# Mutating a nanobody against a putative N-acetyltransferase

A loop phenylalanine, lying against the nanobody's CDR3, marks this site on a putative N-acetyltransferase from unclassified Methanomassiliicoccales. Every structure and outcome here is a computational prediction, not a laboratory measurement.

Target, possibly one domain of the protein: MGVWNEQIVHIRKAVLTDMDELLAIEQACFGNERFDQLVLRNVIVTEGFESFIAHDDAQLVGSAMIYHDKNHGESRIVSIAVMPGRRGKGDGRRFLECLEERALYAGSHRIGLEVRMTNVPAINLYLTSGYEVLGRIHNYFGMGQDALYMEKPLGPM

Starting nanobody: EVQLVESGGGLVQAGGSLRLSCAASGFLSSFSIMTWYRQAPGKEREWVAAITSNGNPTYADSVKGRFTISRDNSKNTVYLQMNSLKPEDTAVYYCNVENLGFTRGVKQYWGQGTQVTVSS

Backbone model:
């Protein structure tokens, strides 16, 4: 009789030795709009940024990045990326919950993001997670590529 | 488009100080990263220090305690105060801006570099 193996996704802070996997996630998820090694290095080492990587056993699941503006009590999601073969398994929500916990730990009262207006799956994830659309930013992602600014208030800290 | 202009390099005796400036023109996002790199003759380009728009500095171990990076957002200018200079600090110093959140493919901008020469 078979026993179901539970899916155990382990999210941890990324370190510089994760660079090859982080680059692979960028290539698979973003193509020519990917962050390069210099950007990823800076997000890993620069105060105010946190970068995360996730695995399910040996399978690469994805990454996430966040910036904490401690002066204004705000955090901003820079990226959530789930490998194409992992989509539909709730990993995007797992990353989002992780980043919200990190924002609370950093003392943030709000967590926000900019998302392409055409990225309906991401917008739906944020809406169902308690984010609200607060504005539209013309050409934020380049000519004709508008963003929605979405934000969620966080509990007292 | 962002253009970067470095200044402040020169010749200085060991133990001396220099202050580098890098002025950026154009739009910088609220979480852009401004970074100083350096390249000595025959060596690879080396990351030196970075600063976020909130003024959060990070330093390479080789310069901690001697160099201070700072940023004036009203002038879109980053500074590198270099104290207790050593001959091994001799290099061309480059300013870099990573304009995160402007486009997903992150536009990086580089200055032309400014020479720092530290004589013994």
């Amino acid at each position: 009789m078979g026993v179901w193996n539970e899916q155990i996704v382990h999210i941890r802070k990324a370190v510089l030795t994760d660079m090859d996997e982080l680059l692979a996630i960028e290539q698979a998820c973003f193509g020519n709009e990917r962050f390069d090694q210099l950007v990823l290095r800076n997000v890993i080492v620069t105060e105010g940024f946190e970068s995360f990587i996730a695995h399910d056993d040996a399978q690469l699941v994805g990454s996430a990045m966040i910036y904490h503006d401690k002066n204004h009590g705000e955090s901003r999601i820079v990226s959530i990326a789930v490998m194409p073969g992992r989509r539909g398994k709730g990993d995007g929500r797992r990353f989002l919950e992780c980043l919200e916990e990190r924002a609370l730990y950093a003392g943030s009262h709000r967590i926000g993001l900019e998302v392409r207006m055409t990225n309906v799956p991401a917008i739906n994830l944020y809406l169902t997670s308690g984010y609200e659309v607060l504005g539209r930013i013309h050409n934020y992602f380049g000519m004709g590529q508008d963003a929605l600014y979405m934000e969620k208030p966080l509990g007292p800290m | 488009e962002v253009q970067l202009v470095e200044s402040g390099g020169g010749l200085v005796q060991a133990g001396g100080s220099l202050r580098l400036s890098c002025a950026a023109s154009g739009f910088l996002s609220s979480f852009s990263i401004m970074t100083w790199y350096r390249q000595a003759p025959g060596k690879e380009r080396e990351w030196v220090a970075a600063i976020t728009s909130n003024g959060n500095p990070t330093y390479a171990d080789s310069v901690k305690g001697r160099f201070t990076i700072s940023r004036d957002n009203s002038k879109n200018t980053v500074y590198l105060q270099m104290n207790s200079l050593k001959p091994e600090d001799t290099a061309v110093y480059y300013c870099n801006v990573e304009n995160l959140g402007f486009t997903r493919g992150v536009k990086q901008y580089w200055g032309q570099g400014t020479q720092v020469t530290v004589s013994s």

Numbering is sequential along each chain, with no antibody scheme. Each step makes two mutations in the parent sequence, the best binder so far, so their separate effects remain uncertain.

## Step 1: T to R at position 52, R to D at position 104

The binder's T52 (CDR2) rests on target F49 and Y67. Its R104 (CDR3) forms a salt bridge with target E26, hydrogen-bonds to S79 and lies against F30 and F35. What follows from enlarging one and reversing the other's charge?

Result: The variant is a much poorer predicted binder and is dropped. It cannot be placed reliably, but aspartate may be repelled by target E26, and arginine may crowd the aromatic rings.

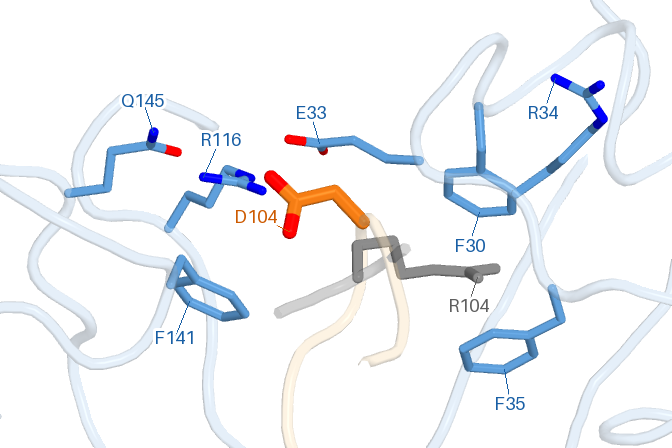
R to D at position 104, overlaid on the earlier pose near target F30, E33 and F35, with the old side chain gray, the new orange and target residues blue. Dashes in these pictures mark polar contacts in a single prediction; some don't hold up in repeat predictions, and the text doesn't count them.

## Step 2: S to W at position 30, R to L at position 104

The binder's S30 (CDR1) has no consistent contact, while R104 makes both polar and nonpolar ones. How do two hydrophobic replacements fare?

Result: The predicted effect is negative, and the parent sequence stays. The binding geometry is uncertain, though leucine cannot supply arginine's salt bridge or side-chain hydrogen bond.

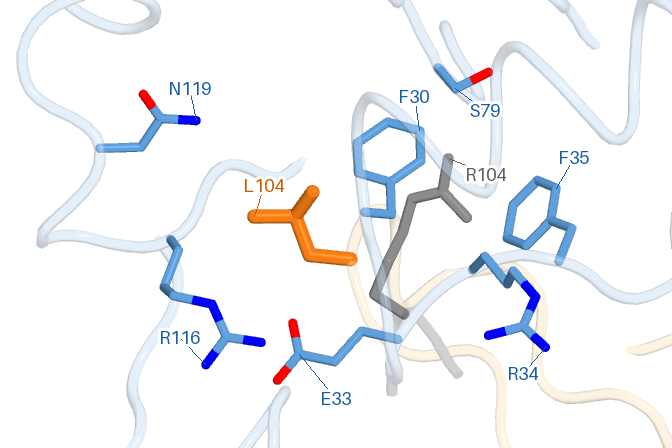
R to L at position 104, with target F30, F35 and S79.

## Step 3: S to R at position 53, R to I at position 104

The binder's S53 (CDR2) grazes target Y67, and R104 pairs with target E26. What happens when CDR2 gains a charge and CDR3 loses one?

Result: The pair is computed to be unfavorable and is discarded. Again no dependable pose emerges. A branched hydrocarbon may be a poor substitute in arginine's partly polar surroundings.

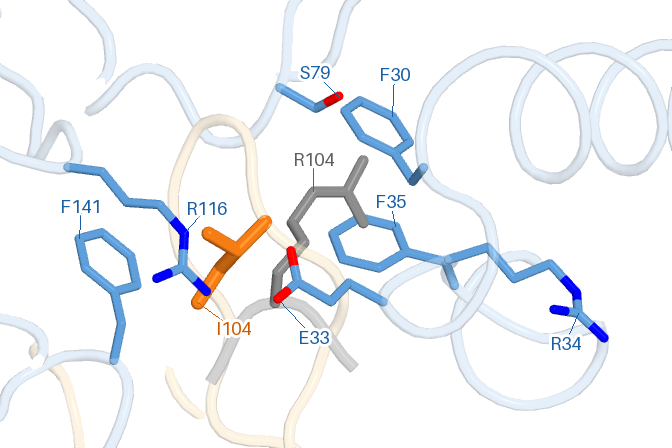
R to I at position 104, with target F30, F35 and S79.

## Step 4: F to T at position 31, N to S at position 54

The binder's F31 (CDR1) leans on target Y67 and R76, and its N54 (CDR2) hydrogen-bonds to target Y67 and D69. What do smaller side chains do here?

Result: This is a much better predicted binder and becomes the parent sequence. T31 keeps both partners. S54 hydrogen-bonds to target Y67 and, through its backbone, to Y67 and N71. Less bulk may let both loops settle closer.

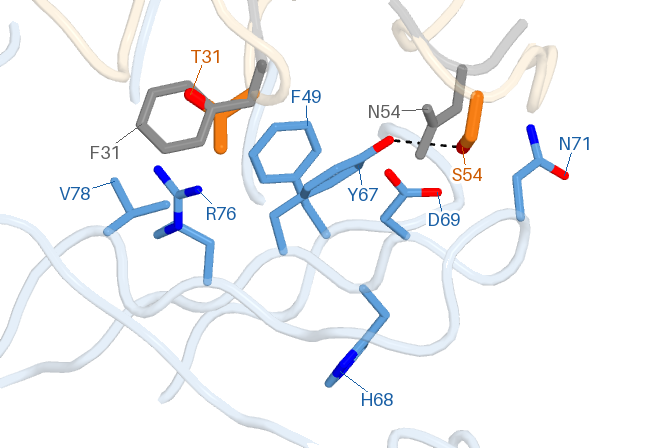
N to S at position 54 and F to T at position 31, with target Y67, D69, N71 and R76.

## Step 5: A to S at position 50, G to R at position 105

The binder's A50 (CDR2) only brushes target N42 and T46, as its G105 (CDR3) does target E33. How does adding polar groups affect the fit?

Result: The mutations are predicted to weaken binding and are not kept. S50 hydrogen-bonds to target T46 and R105 skims G142, but binder S54 loses its backbone bond to target N71. The new bond may not repay that loss.

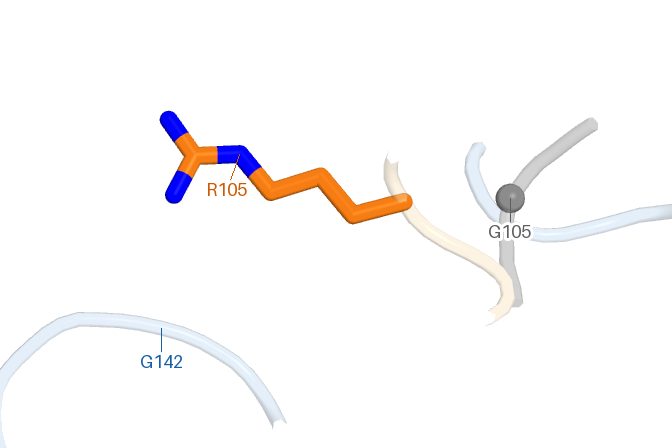
G to R at position 105, with target G142 and the old binder overlaid on the new pose.

## Step 6: L to F at position 100, T to V at position 103

In CDR3, L100 contacts target F35 and F49, while T103 hardly reaches F35. What comes of adding a ring and removing a hydroxyl?

Result: The predicted effect is positive, and both mutations carry forward. F100 extends its reach to target V39, V43 and V78, and V103 meets target F141. Binder F102 also gains target I137. The ring probably fills a hydrophobic pocket more completely than leucine.

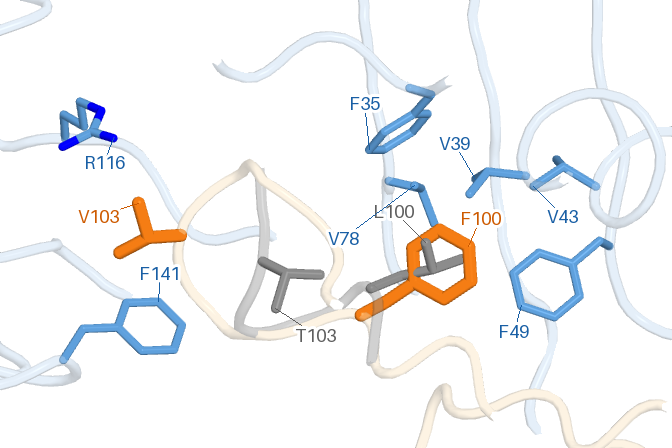
L to F at position 100 and T to V at position 103, with target F35, V39, V43, F49, V78 and F141.

## Step 7: N to R at position 56, E to F at position 98

The binder's N56 (CDR2) sits against target E47. Its E98 (CDR3) touches target V39 and hydrogen-bonds to N42. How does this exchange of charges play out?

Result: Computed to be strongly unfavorable, the variant is dropped. R56 forms a salt bridge with target E47 but approaches the like-charged K70. F98 touches target L38, V39 and N42 without the hydrogen bond. Repulsion or an unsatisfied N42 could be responsible.

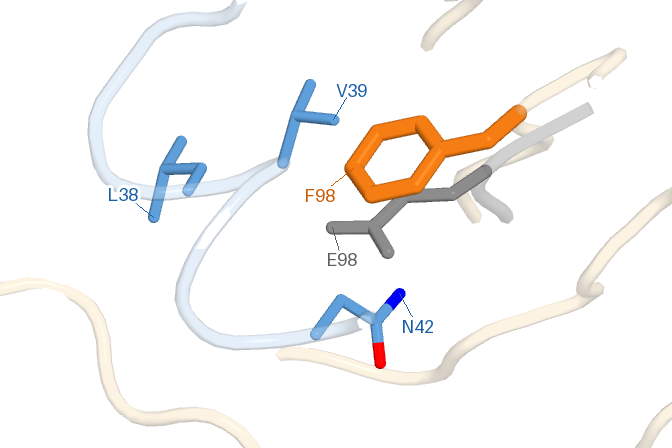
E to F at position 98, with target L38, V39 and N42.

## Step 8: S to G at position 54, G to R at position 105

In the current parent sequence, S54 hydrogen-bonds to target Y67 and D69, and G105 has no steady partner. What happens when one side chain disappears and another appears?

Result: Predicted binding is essentially unchanged, so the parent sequence stands. G54 bonds to target Y67 through its backbone, and R105 rests on target Y140. Either the serine hydroxyl is dispensable or the arginine compensates.

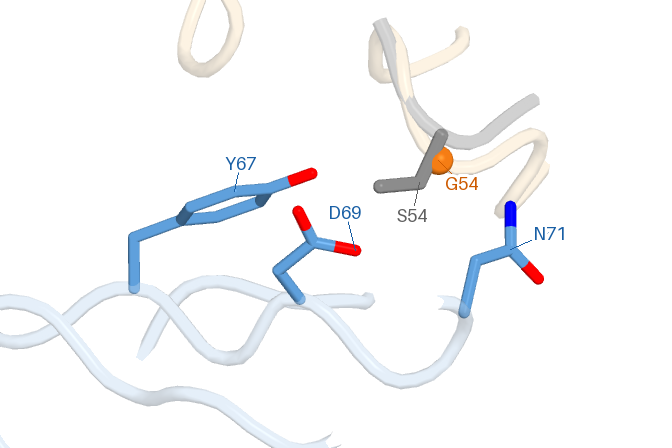
S to G at position 54, with target Y67, D69 and N71.

## Step 9: T to I at position 35, F to W at position 100

The binder's T35 (CDR1) hydrogen-bonds to target N42, and F100 occupies the pocket between target F35 and F49. What does more hydrophobic bulk do?

Result: A far poorer predicted binder emerges and is set aside. I35 loses the hydrogen bond. W100 keeps the pocket contacts, but binder T31, I33 and T52 lose target R76, N42 and F49, respectively. The larger ring may push them away, and the missing bond may also matter.

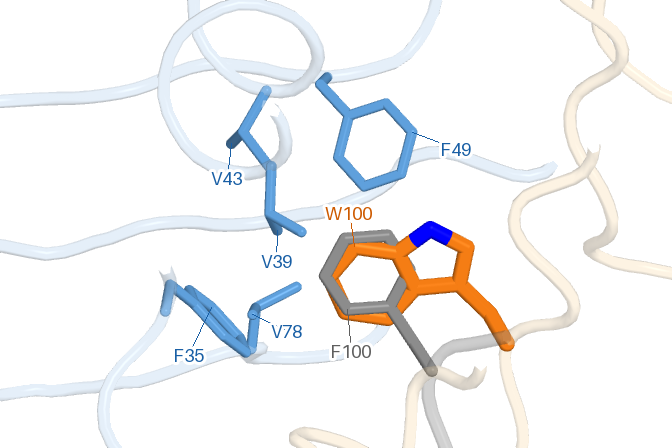
F to W at position 100, with target F35, V39, V43, F49 and V78.

## Step 10: P to Y at position 57, R to K at position 104

The binder's P57 (CDR2) is at the fringe of target E47, while R104 engages target E26, F30, F35 and S79. How do a ring and a different base compare?

Result: The predicted effect is neutral, and neither mutation is kept. Y57 remains peripheral. K104 preserves arginine's contacts and adds target E33, suggesting that either long, positive side chain serves this arrangement.

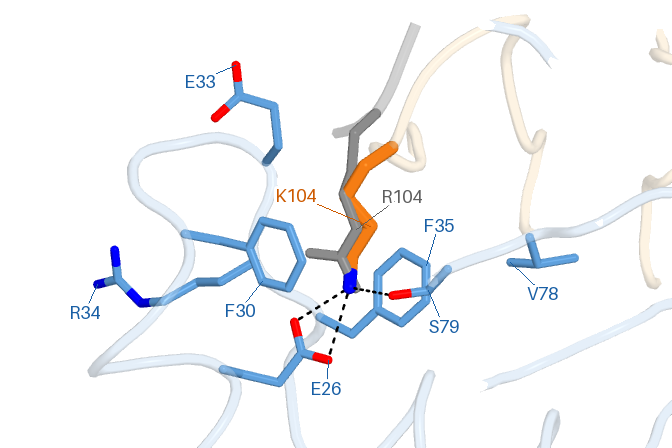
R to K at position 104, with target E26, F30, F35 and S79.

## Step 11: N to Q at position 56, F to Q at position 100

The binder's N56 touches target E47, and F100 lies among target F35, V39, V43, F49 and V78. What does glutamine do at both positions?

Result: The pair is predicted to weaken binding sharply and is discarded. Q56 still touches target E47, but Q100 leaves the pocket for target Y140. A polar amide probably suits that greasy lining poorly.

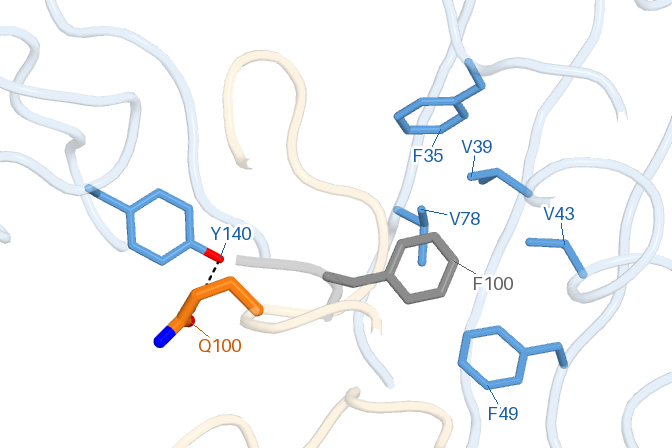
F to Q at position 100, with target F35, V43, F49 and Y140.

## Step 12: S to Y at position 54, V to F at position 103

The binder's S54 bonds to target Y67 and D69, and V103 contacts target F141. What is the effect of making both aromatic?

Result: The variant is computed to be unfavorable, leaving the parent sequence in place. Y54 lies along target Y67, D69 and N71 and bonds to the H68 backbone. F103 moves to target F49, Y67, R76 and V78, apparently displacing binder T31 and T52, which lose contacts there.

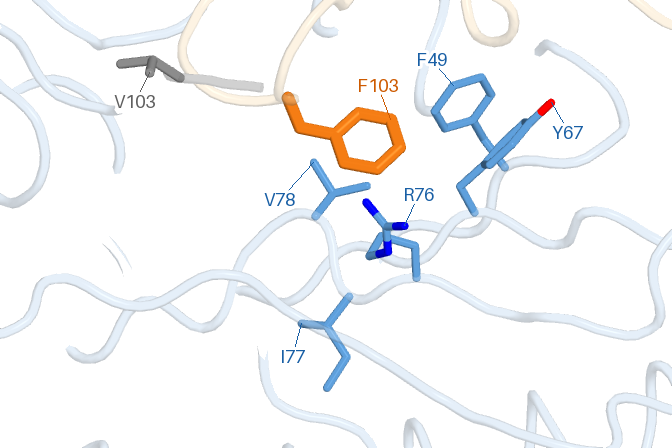
V to F at position 103, with target F49, Y67, R76 and V78 and the old binder overlaid on the new pose.

## Step 13: T to S at position 31, Q to I at position 108

The binder's T31 contacts target Y67 and R76. Its Q108 (CDR3) hydrogen-bonds to target D36 and touches V39. How do a lost methyl and a lost amide register?

Result: Predicted binding hardly moves, and the parent sequence stays. S31 keeps target Y67 and hydrogen-bonds to R76, while I108 retains only V39. One hydrogen bond may offset the other.

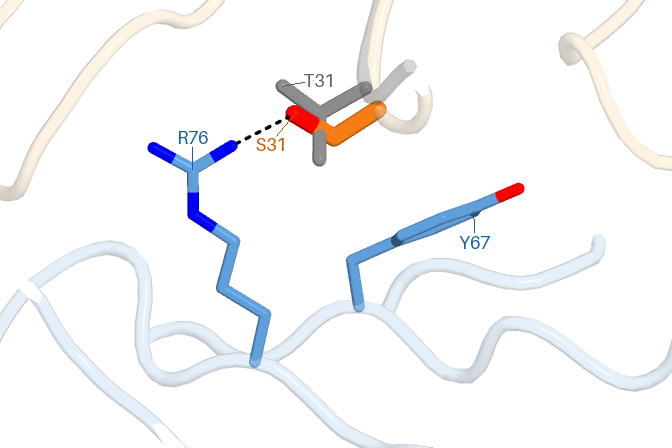
T to S at position 31, with target Y67 and R76.

## Step 14: S to T at position 29, R to G at position 104

The binder's S29 (CDR1) has no regular partner, and R104 still engages target E26, F30, F35 and S79. What follows from adding a methyl to one and removing the other's side chain?

Result: The pair is predicted to strengthen binding and becomes the parent sequence. T29 grazes target Y140 and F141. G104 forms a backbone-to-backbone hydrogen bond with target V78, and binder F102 trades target E114 and I137 for V115, R116 and Q145. Glycine probably lets CDR3 settle against the strand in a way that side chains obstruct.

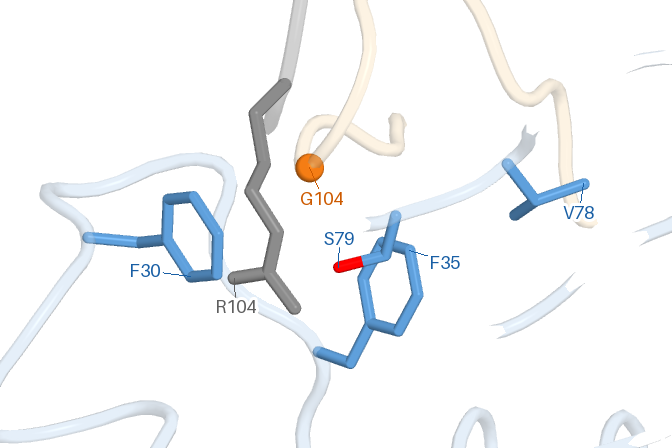
R to G at position 104, with target F30, F35, V78 and S79 and the old binder overlaid on the new pose.

## Step 15: T to K at position 58, G to W at position 104

The binder's T58 (CDR2) hydrogen-bonds to the backbone of target E47, and G104 to that of V78. How do larger residues fare?

Result: The predicted effect is strongly negative, and the variant is dropped. K58 touches target V45, W104 lies on F30 and R116, and both hydrogen bonds vanish. Binder F102 loses target Q145, D146 and A147, suggesting that tryptophan dislodges the loop.

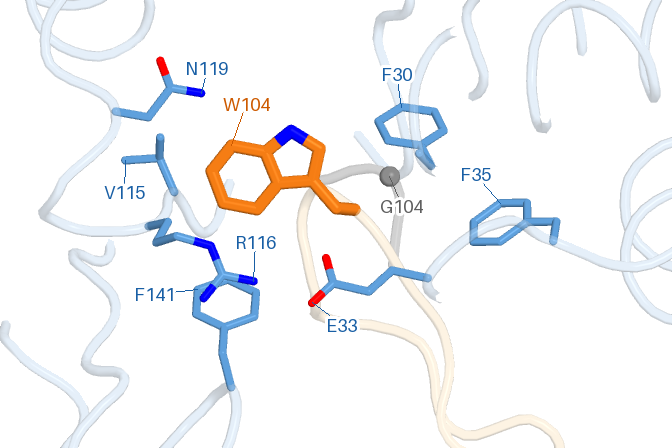
G to W at position 104, with target F30, F35 and R116.

## Step 16: N to S at position 56, G to R at position 104

The binder's N56 touches target E47, and G104 pairs with target V78. What happens when the first shrinks and the second reverts to arginine?

Result: This is a much poorer predicted binder and is not kept. S56 still touches target E47. R104 regains target E26, F30 and F35, but the V78 bond disappears and binder F102 loses target V115 and R116. Close backbone pairing appears to outweigh the salt bridge, though S56 may contribute.

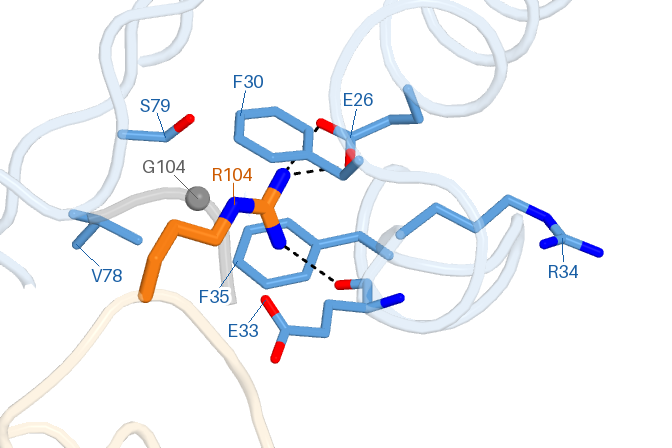
G to R at position 104, with target E26, F30, F35 and V78.

## The best design and what the target wants

The best design comes from step 14 and carries T29, T31, S54, F100, V103 and G104. It is a far better predicted binder than the start, with a confidently modelled interface.

Its sequence: EVQLVESGGGLVQAGGSLRLSCAASGFLTSTSIMTWYRQAPGKEREWVAAITSSGNPTYADSVKGRFTISRDNSKNTVYLQMNSLKPEDTAVYYCNVENFGFVGGVKQYWGQGTQVTVSS

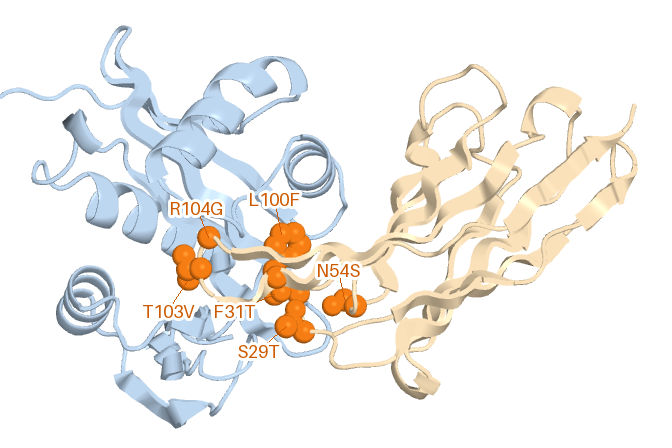
The final complex, with the target pale blue, the binder pale orange and side chains that differ from the start as orange spheres.

The predictions favor a CDR3 anchored by phenylalanine at position 100, in the pocket of target F35, V39, V43, F49 and V78. Binder F102 lies against target V115, R116, Y140 and F141. Valine at 103 and glycine at 104 pair their backbones with target E114 and V78. Arginine and lysine at 104 perform alike, but the glycine design surpasses them.

Around that core, the models favor small residues at binder positions 31 and 54, beside target Y67. They also favor keeping the hydrogen bonds from binder T35, W47 and E98 to target N42, and from T58 to the target E47 backbone. Binder framework residues Y37 and W110 cover target L38.

Since mutations come in pairs, the warnings are tentative. The predictions disfavor tryptophan or glutamine at binder position 100, aromatic rings at 54 and 103 together, acidic or bulky hydrophobic residues at 104, and hydrophobic replacements for the partners of target N42.